Nanobody mutations against an N-alpha-acetyltransferase

The target is the N-alpha-acetyltransferase from unclassified Candidatus Methanoperedenaceae: MEIEKEAFSEHNPYLYMQFYESNADTFLVASYRGNILGFVVGLQLSDLGKIFSISVRKGYRGMGIGGMLLESLIRIFHEMGLSGVCLEVRESNYRARRFYERHGFIQIGLRQNYYNDGENALLMGRIL

The starting nanobody, numbered sequentially like the target: QVKLQESGGGLVQPGESLTLSCAVSVRVSSLVAVGWYRQAPGKQREMVASIYQGGVEIYLDSVKGRFTVSRDNTKNTVKLQMNSLKPEDTAIYYCNALQRRSGRIYSYWGQGTQVTVSS

Modelled complex:
């Protein structure tokens, strides 16, 4: 399941590379029997962690890999002493919204016309 | 209580390999996840690699392909094979275990083992 890939592809690639270079310690890869199955990219915004992207390869969904990646990243943010974790998700992406809700995230806001096609982003958060 | 004891750290040259081992006081197969974190001087502790009960491995991207986490349920150990070591890998390496008890997840840490890659 590609939970955040659409938001990732719509952002400026130059800003993406800056975040990657500054936040390499919060880039995690999942592997199973030598195969790369997914990844999660996080970054730090002041005292908050942000989940920038999380993706699980088709054919391997339903094994809990997305949850393992997500909780691993959240644990890193907790050990960094951050106060919370946030993210943006397309308002229409009900599957991703329910995934984050199952992991303790709640809706905390809305960003109107956030995506290039004019769709709103829901802002979701979890206190650490 | 889960007790963890690391071994195998040391001083090596760039490009060399080391194997870290972690003895676990309970059945490794009963733990949600076991793995390795590291902390370099002046830096926050970061995850290096973990292996989950079902066999999924999670790696920090910068070590993927060089480091391999594994567990041996017979010997009750967790290992980290570290190849192509770089000065940036210099850190204290900690074994970590996650245990589910009564619906809660508990985290346990070893004392750490020093890995130094000469610059």
């Amino acid at each position: 399941m590609e939970i955040e890939k659409e938001a990732f592809s719509e952002h400026n690639p130059y800003l993406y590379m800056q975040f990657y270079e500054s936040n390499a310690d919060t880039f995690l890869v999942a592997s199973y029997r030598g195969n790369i199955l997914g990844f999660v990219v996080g970054l730090q915004l002041s005292d908050l962690g942000k989940i920038f992207s999380i993706s699980v390869r088709k054919g391997y969904r339903g094994m809990g890999i997305g949850g393992m990646l997500l909780e691993s990243l959240i644990r890193i943010f907790h050990e960094m002493g951050l106060s919370g974790v946030c993210l943006e998700v397309r308002e229409s992406n009900y599957r991703a919204r329910r995934f984050y809700e199952r992991h303790g995230f709640i809706q905390i806001g809305l960003r109107q016309n956030y995506y290039n096609d004019g769709e709103n982003a829901l802002l979701m958060g979890r206190i650490l | 209580q889960v007790k963890l004891q690391e071994s195998g750290g040391g001083l090596v040259q760039p490009g060399e390999s080391l194997t870290l081992s972690c003895a676990v006081s309970v059945r490794v197969s009963s733990l949600v996840a076991v793995g390795w974190y590291r902390q370099a001087p002046g830096k926050q502790r970061e995850m290096v690699a973990s292996i989950y009960q079902g066999g999924v491995e999670i790696y920090l991207d910068s070590v993927k392909g060089r480091f391999t986490v594994s567990r041996d349920n017979t010997k009750n150990t967790v290992k980290l094979q570290m190849n192509s070591l770089k000065p940036e890998d210099t850190a204290i390496y900690y074994c970590n275990a996650l245990q589910r008890r009564s619906g809660r997840i508990y985290s346990y840490w070893g004392q750490g083992t020093q890995v130094t890659v000469s610059s």

All structures and outcomes here are computed, with each verdict resting on a predicted interface score and none on an experiment.

The first mutant, Y52S/Y59F/L98R, is inferior to the starting design by the score. In CDR2, Tyr52 lies against target Met68 and hydrogen-bonds to target Ser72, whereas serine hardly reaches Met68. Phe59 keeps the backbone bond to target Val29 but loses contact with Ser31. In CDR3, Arg98 puts a positive charge beside target Arg75. Lost packing and repulsion may both contribute, and the start remains the working design.

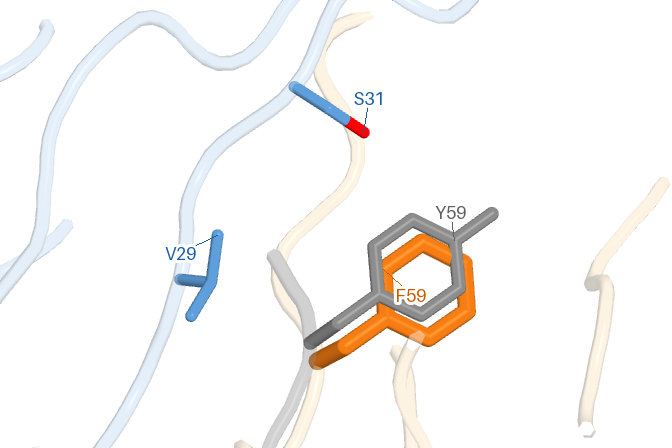
Y59F beside target Val29 and Ser31, with the old side chain gray, the new one orange and target residues blue. Here and below, any dashes link polar atoms that lie close in one sampled model; some don't hold up in repeat predictions, and the text doesn't count them.

G54N/V56P/I58G scores as far inferior. The mutant cannot be placed reliably, so only the old contacts offer clues. Binder Val56 touches target Met68, and Ile58 sits in a hydrophobic patch of target Leu28, Ala30, Met68 and Leu69. Glycine would leave that patch uncovered, and proline may distort CDR2.

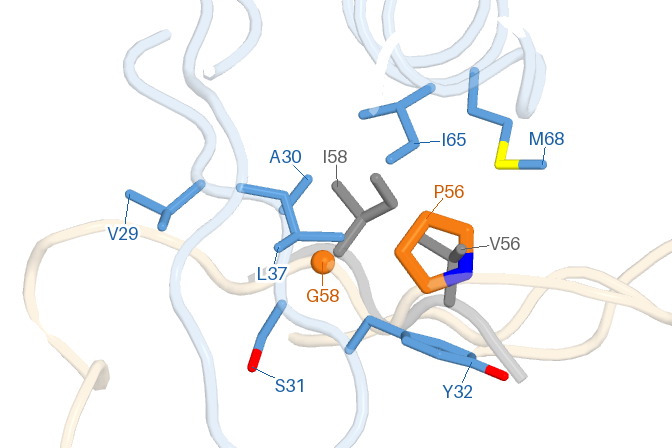
I58G and V56P laid onto the working design's pose, near target Ala30, Tyr32, Ile65 and Met68.

V56I/Y59T is superior by the score and becomes the working design. Where Val56 meets only target Met68, the larger Ile56 also reaches target Tyr32 and Ile65. Thr59 preserves the backbone bond to target Val29, which framework Lys64 now touches too. Broader hydrophobic contact at position 56 is a plausible cause, though the mutations are not tested separately.

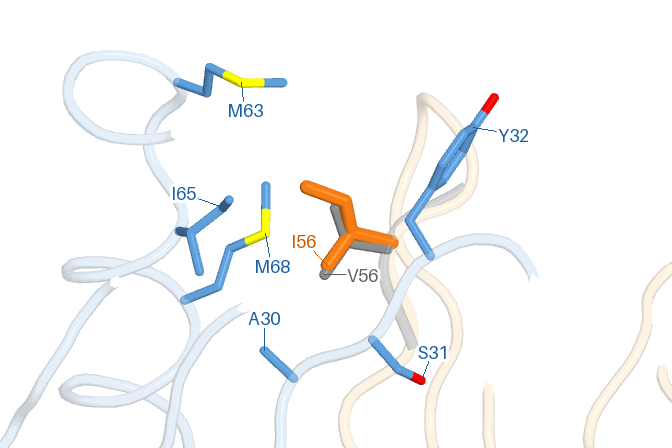
V56I among target Tyr32, Met63, Ile65 and Met68.

By the score, L98F/S107D is inferior to the working design and is set aside. In CDR3, Phe98 rests against target Arg75 as leucine does, and Asp107 forms a salt bridge with that arginine where serine has no lasting contact. These interactions look favorable and do not explain the result.

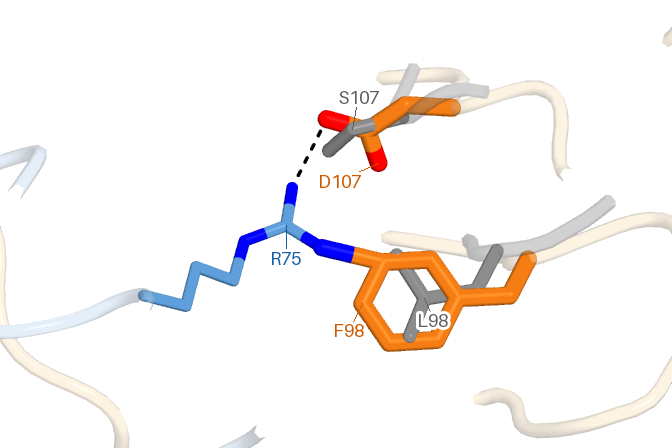
L98F and S107D beside target Arg75.

Y52W/I58M comes out far inferior. Trp52 still meets target Met68, but the hydrogen bonds that Tyr52 makes to target Ser72 and Arg75 in the working design are gone. Met58 covers most of the hydrophobic patch yet misses target Leu28, and framework Met47 loses target Ser72. Both replacements are hydrophobic, which suggests that shape and polar contacts matter here as well.

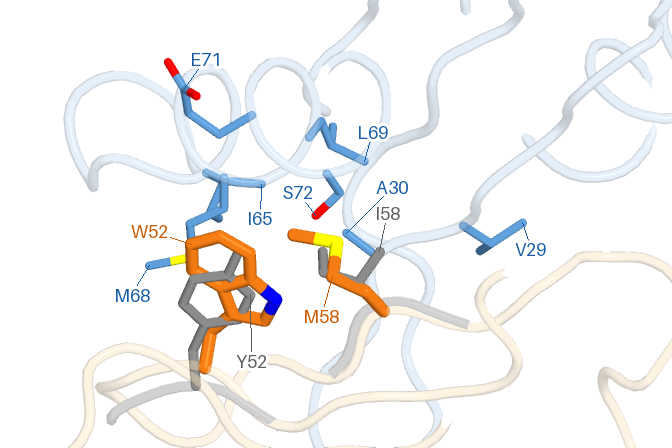
I58M and Y52W with target Ala30, Met68, Leu69 and Ser72.

The score puts G55Q/E57Y far below the working design, and no dependable binding mode emerges. In CDR2, Gly55 only grazes target Ser31 and Tyr32, while Glu57 pairs its backbone with that of target Ser31. Glycine permits turns that other residues resist, so replacing it might disturb the nearby pairing, but the tyrosine could also be responsible.

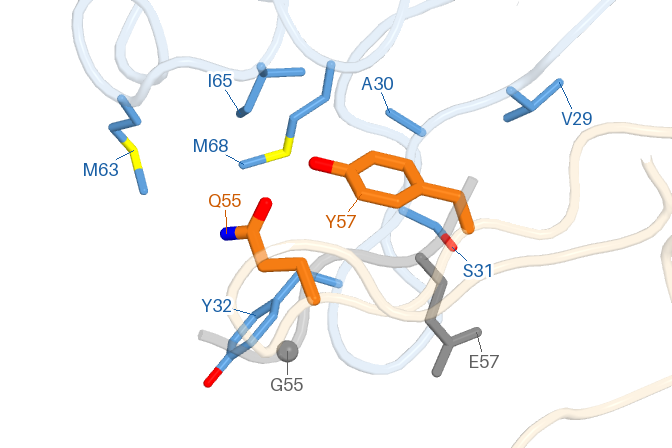
E57Y and G55Q overlaid on the working design's pose, near target Ser31 and Tyr32.

I58F/T59A is also far inferior by the score, with its placement uncertain. A rigid phenyl ring may not fit where Ile58 nestles between the target's strand and helix. Alanine could in principle keep the backbone bond to target Val29, although it favors an extended strand less than threonine does.

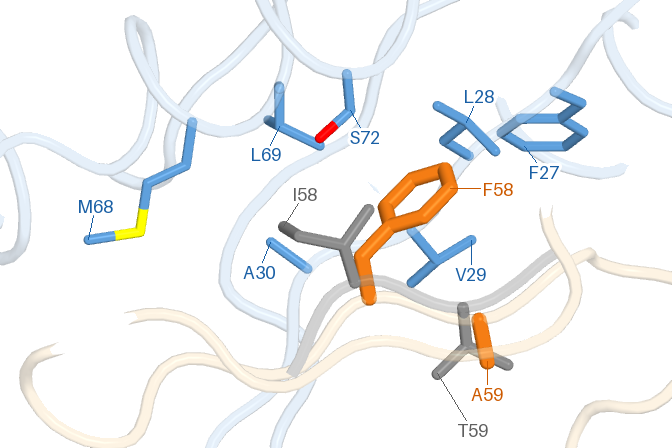
I58F and T59A on the working design's pose, with target Leu28, Val29, Ala30 and Leu69.

For Y52R/T59D, the score is far inferior, and the prediction settles on no clear complex. Arginine removes the ring lying against target Met68 and could bring positive charge near target Arg75. Aspartate, a poor strand former, would put a charge beside the target's nonpolar Val29. Either could unsettle CDR2.

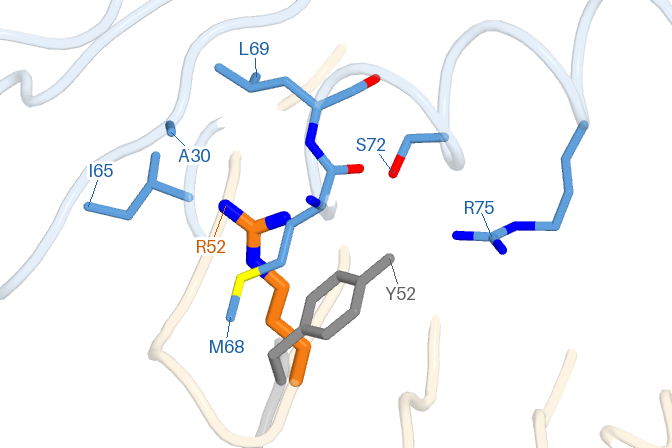
Y52R superimposed on the working design's pose, near target Met68, Ser72 and Arg75.

I58L/L98Y ranks as far inferior. Leucine has the volume of Ile58 but branches farther from the backbone, while tyrosine adds bulk and a hydroxyl where Leu98 meets target Arg75. Without a trustworthy structure, the contacts cannot show which change matters.

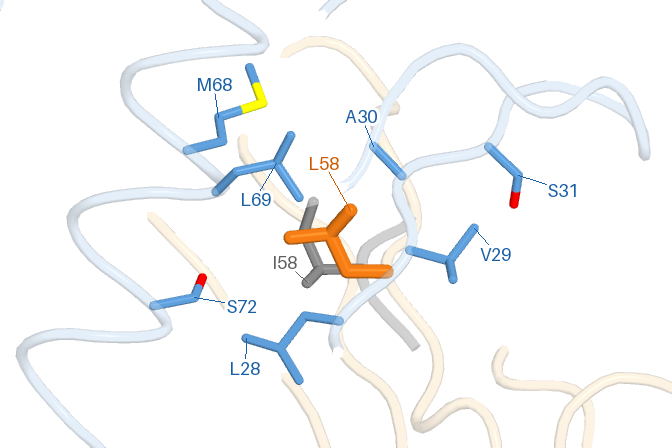
I58L laid onto the working design's pose, among target Leu28, Ala30, Met68 and Leu69.

I58L/T59S is likewise far inferior by the score. Ser59 keeps the backbone bond to target Val29, but Leu58, like methionine earlier, loses target Leu28. Framework Met47 also parts from target Ser72 and Ile76, and binder Glu46 approaches the like charge of target Asp25. The shape of isoleucine seems important for seating this surface, although serine may share the blame.

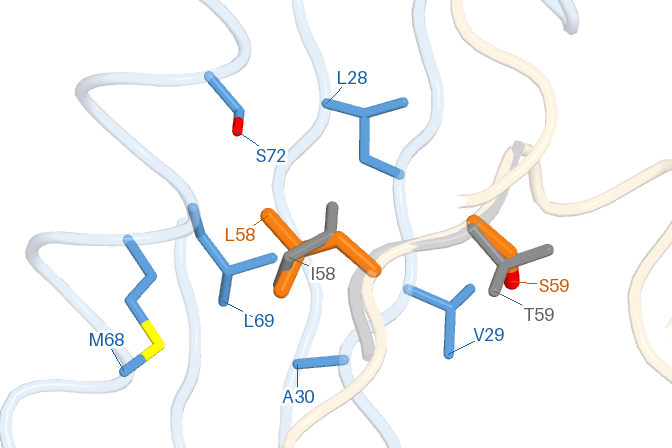
I58L and T59S with target Leu28, Val29, Ala30, Met68 and Leu69.

Y52W/I56Y/E57Y proves far inferior and yields no reliable arrangement on the target. All three mutations enlarge CDR2 side chains. Tyr52 and Ile56 already lie against target Met68, so bigger rings could crowd that helix and pull the backbone at position 57 away from target Ser31.

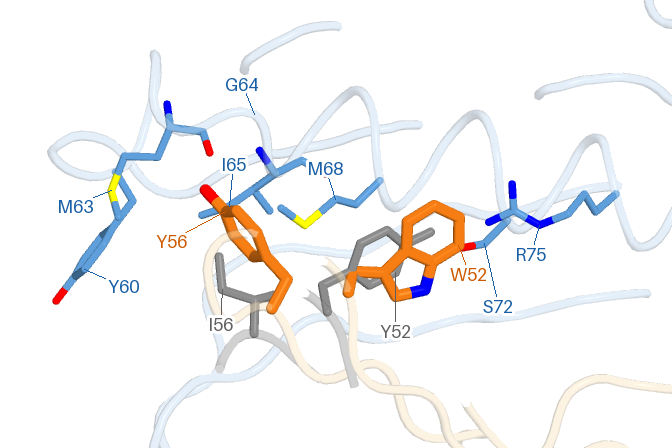
I56Y and Y52W overlaid on the working design's pose, near target Ile65, Met68 and Ser72.

V32I/L98F/I105W scores as superior, and all three mutations are carried forward. In CDR3, Ile105 has no persistent contact, but Trp105 spreads across target Glu71, Ile74, Arg75 and Arg126, whose side chains offer nonpolar stretches to a broad ring. Phe98 touches target Glu71 as well as Arg75. Nearby, binder Asn96 hydrogen-bonds to target Arg75, binder Arg100 forms a salt bridge with target Glu71, and framework Trp109 meets target Glu79. Position 32 in CDR1 stays off the interface. The tryptophan is a likely contributor, but its effect is not isolated.

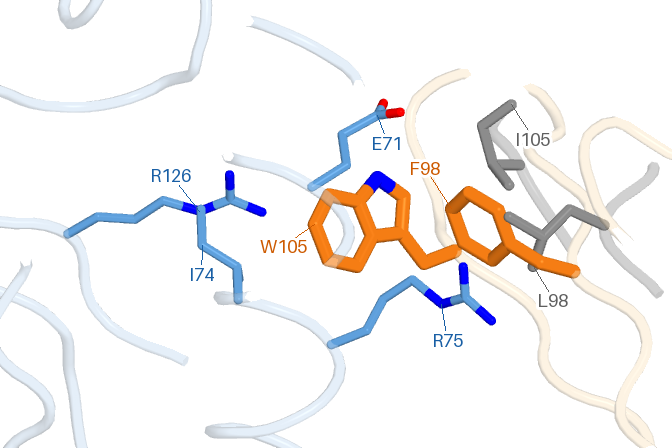
I105W and L98F with target Glu71, Ile74, Arg75 and Arg126.

Against this new working design, Y52R/I58G is far inferior, with no well-defined docking. It removes both the tyrosine's contacts with target Met68 and Ser72 and the side chain that fills the hydrophobic patch. The added CDR3 contacts apparently cannot compensate.

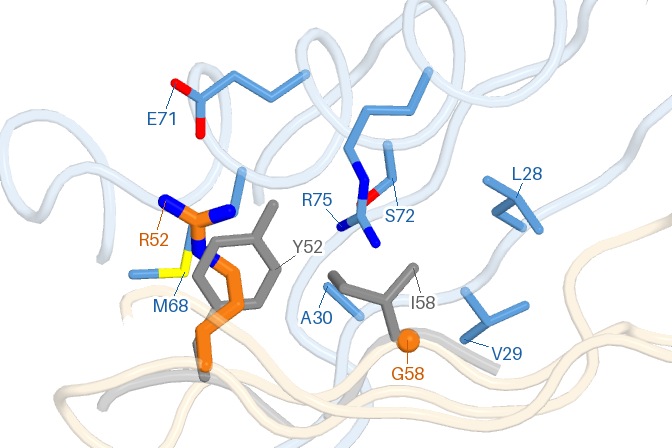
Y52R and I58G on the working design's pose, near target Leu28, Ala30, Met68 and Ser72.

T59L/S107D is superior by the score and becomes the working design. Leu59 retains the backbone bond to target Val29 and adds nonpolar contact with it. Asp107 forms a salt bridge with target Arg75. These gains seem to outweigh its closeness to the negative target Glu79 and the loss of the bond from Tyr52 to target Ser72. S107D also appears in an earlier, inferior mutant, so either its value depends on its neighbors or Leu59 supplies the gain.

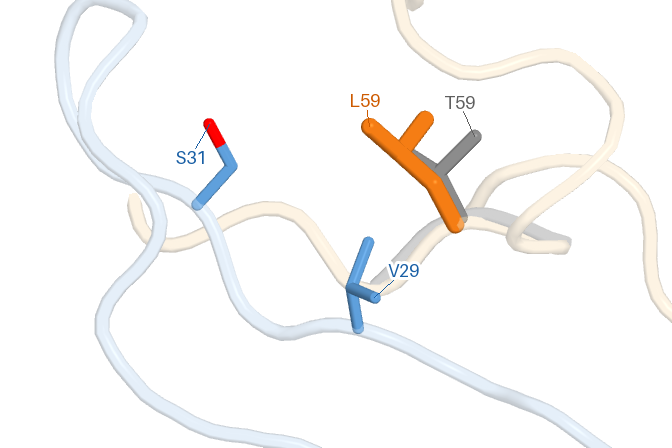
T59L beside target Val29 and Ser31.

With I56V/L59P, the score is far inferior and the binder's position is unresolved. Valine at 56 is compatible with the starting complex, so suspicion falls more on proline, which lacks an amide hydrogen and would probably disrupt backbone pairing with target Val29. Reduced contact with target Tyr32 and Ile65 may add to the cost.

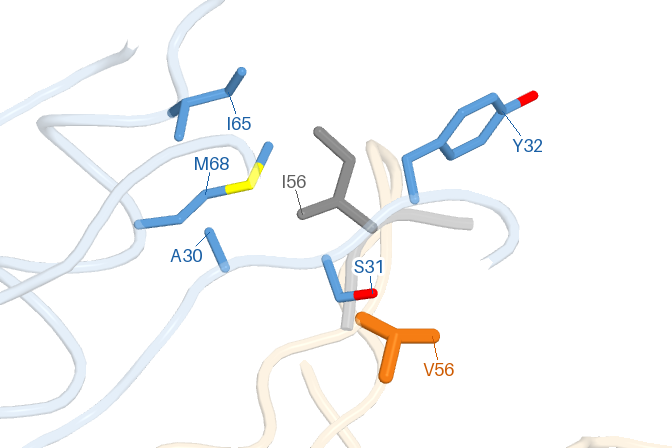
I56V superimposed on the working design's pose, near target Tyr32, Ile65 and Met68.

I56L/I58D turns out far inferior, again without a credible complex. Aspartate would bury a charge among target Leu28, Ala30, Met68 and Leu69, none of which can neutralize it. Leu56 may also fit differently against target Tyr32 and Ile65.

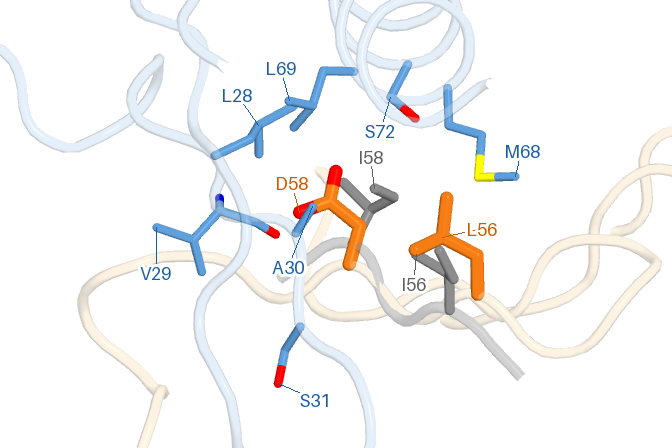
I56L and I58D laid onto the working design's pose, with target Leu28, Ala30, Met68 and Leu69.

The score rates F98D/R100S far inferior, and the modelled placement is unreliable. The mutant gives up both the Phe98 ring against target Glu71 and Arg75 and the salt bridge from binder Arg100 to that glutamate. Asp98 could also repel the glutamate, replacing attraction with like charges.

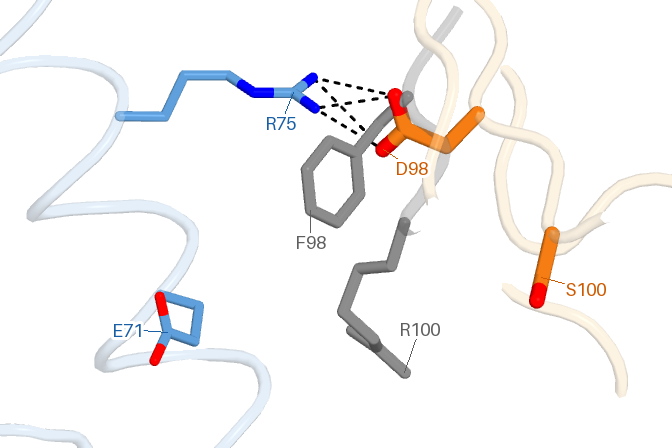
F98D and R100S with target Glu71 and Arg75.

F98Y/D107V is far inferior by the score. Tyr98 keeps target Arg75 but loses Glu71, and Val107 cannot form the salt bridge. Binder Asn96 and Arg100 also lose their bonds to these target residues, while Tyr52 shifts its hydrogen bonding from target Glu71 to Ser72 and Arg75. The CDR3 contacts appear to depend on one another.

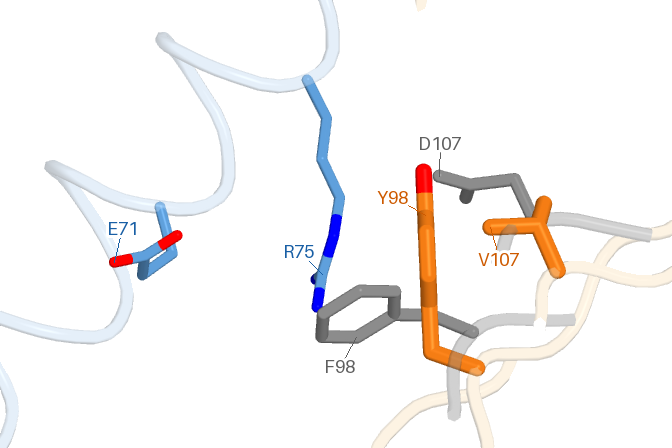
F98Y and D107V beside target Glu71 and Arg75.

The best design overall carries V32I/V56I/Y59L/L98F/I105W/S107D. It is far superior to the start by the score, and its interface is predicted with confidence.

Its sequence: QVKLQESGGGLVQPGESLTLSCAVSVRVSSLIAVGWYRQAPGKQREMVASIYQGGIEILLDSVKGRFTVSRDNTKNTVKLQMNSLKPEDTAIYYCNAFQRRSGRWYDYWGQGTQVTVSS

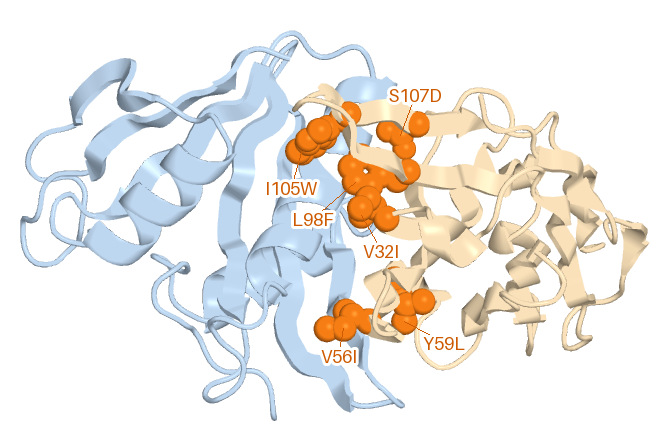
The final complex, with the target pale blue, the binder pale orange and side chains that differ from the start as orange spheres.

The predictions favor a binder that pairs with the target's strand and covers the neighboring helix. The backbones of binder Glu57, Leu59 and Asp61 bond to target Ser31, Val29 and Phe27, respectively. Ile58 fills the patch of target Leu28, Ala30, Met68 and Leu69, and every mutant replacing it is far inferior, though each carries other changes too. Around it, the preferred side chains are a hydrogen-bonding tyrosine at 52, isoleucine at 56 and nonpolar leucine at 59, supported by framework Met47 against target Leu28 and Ile76.

Around target Glu71 and Arg75, the predictions favor aromatic Phe98 and Trp105 together with polar Asn96 and the complementary charges of Arg100 and Asp107. Judging from combined mutations, they disfavor proline or extra aromatic bulk in CDR2, a cavity, charge or altered shape at 58, a charge or hydroxyl at 98, and removal of the CDR3 salt bridges.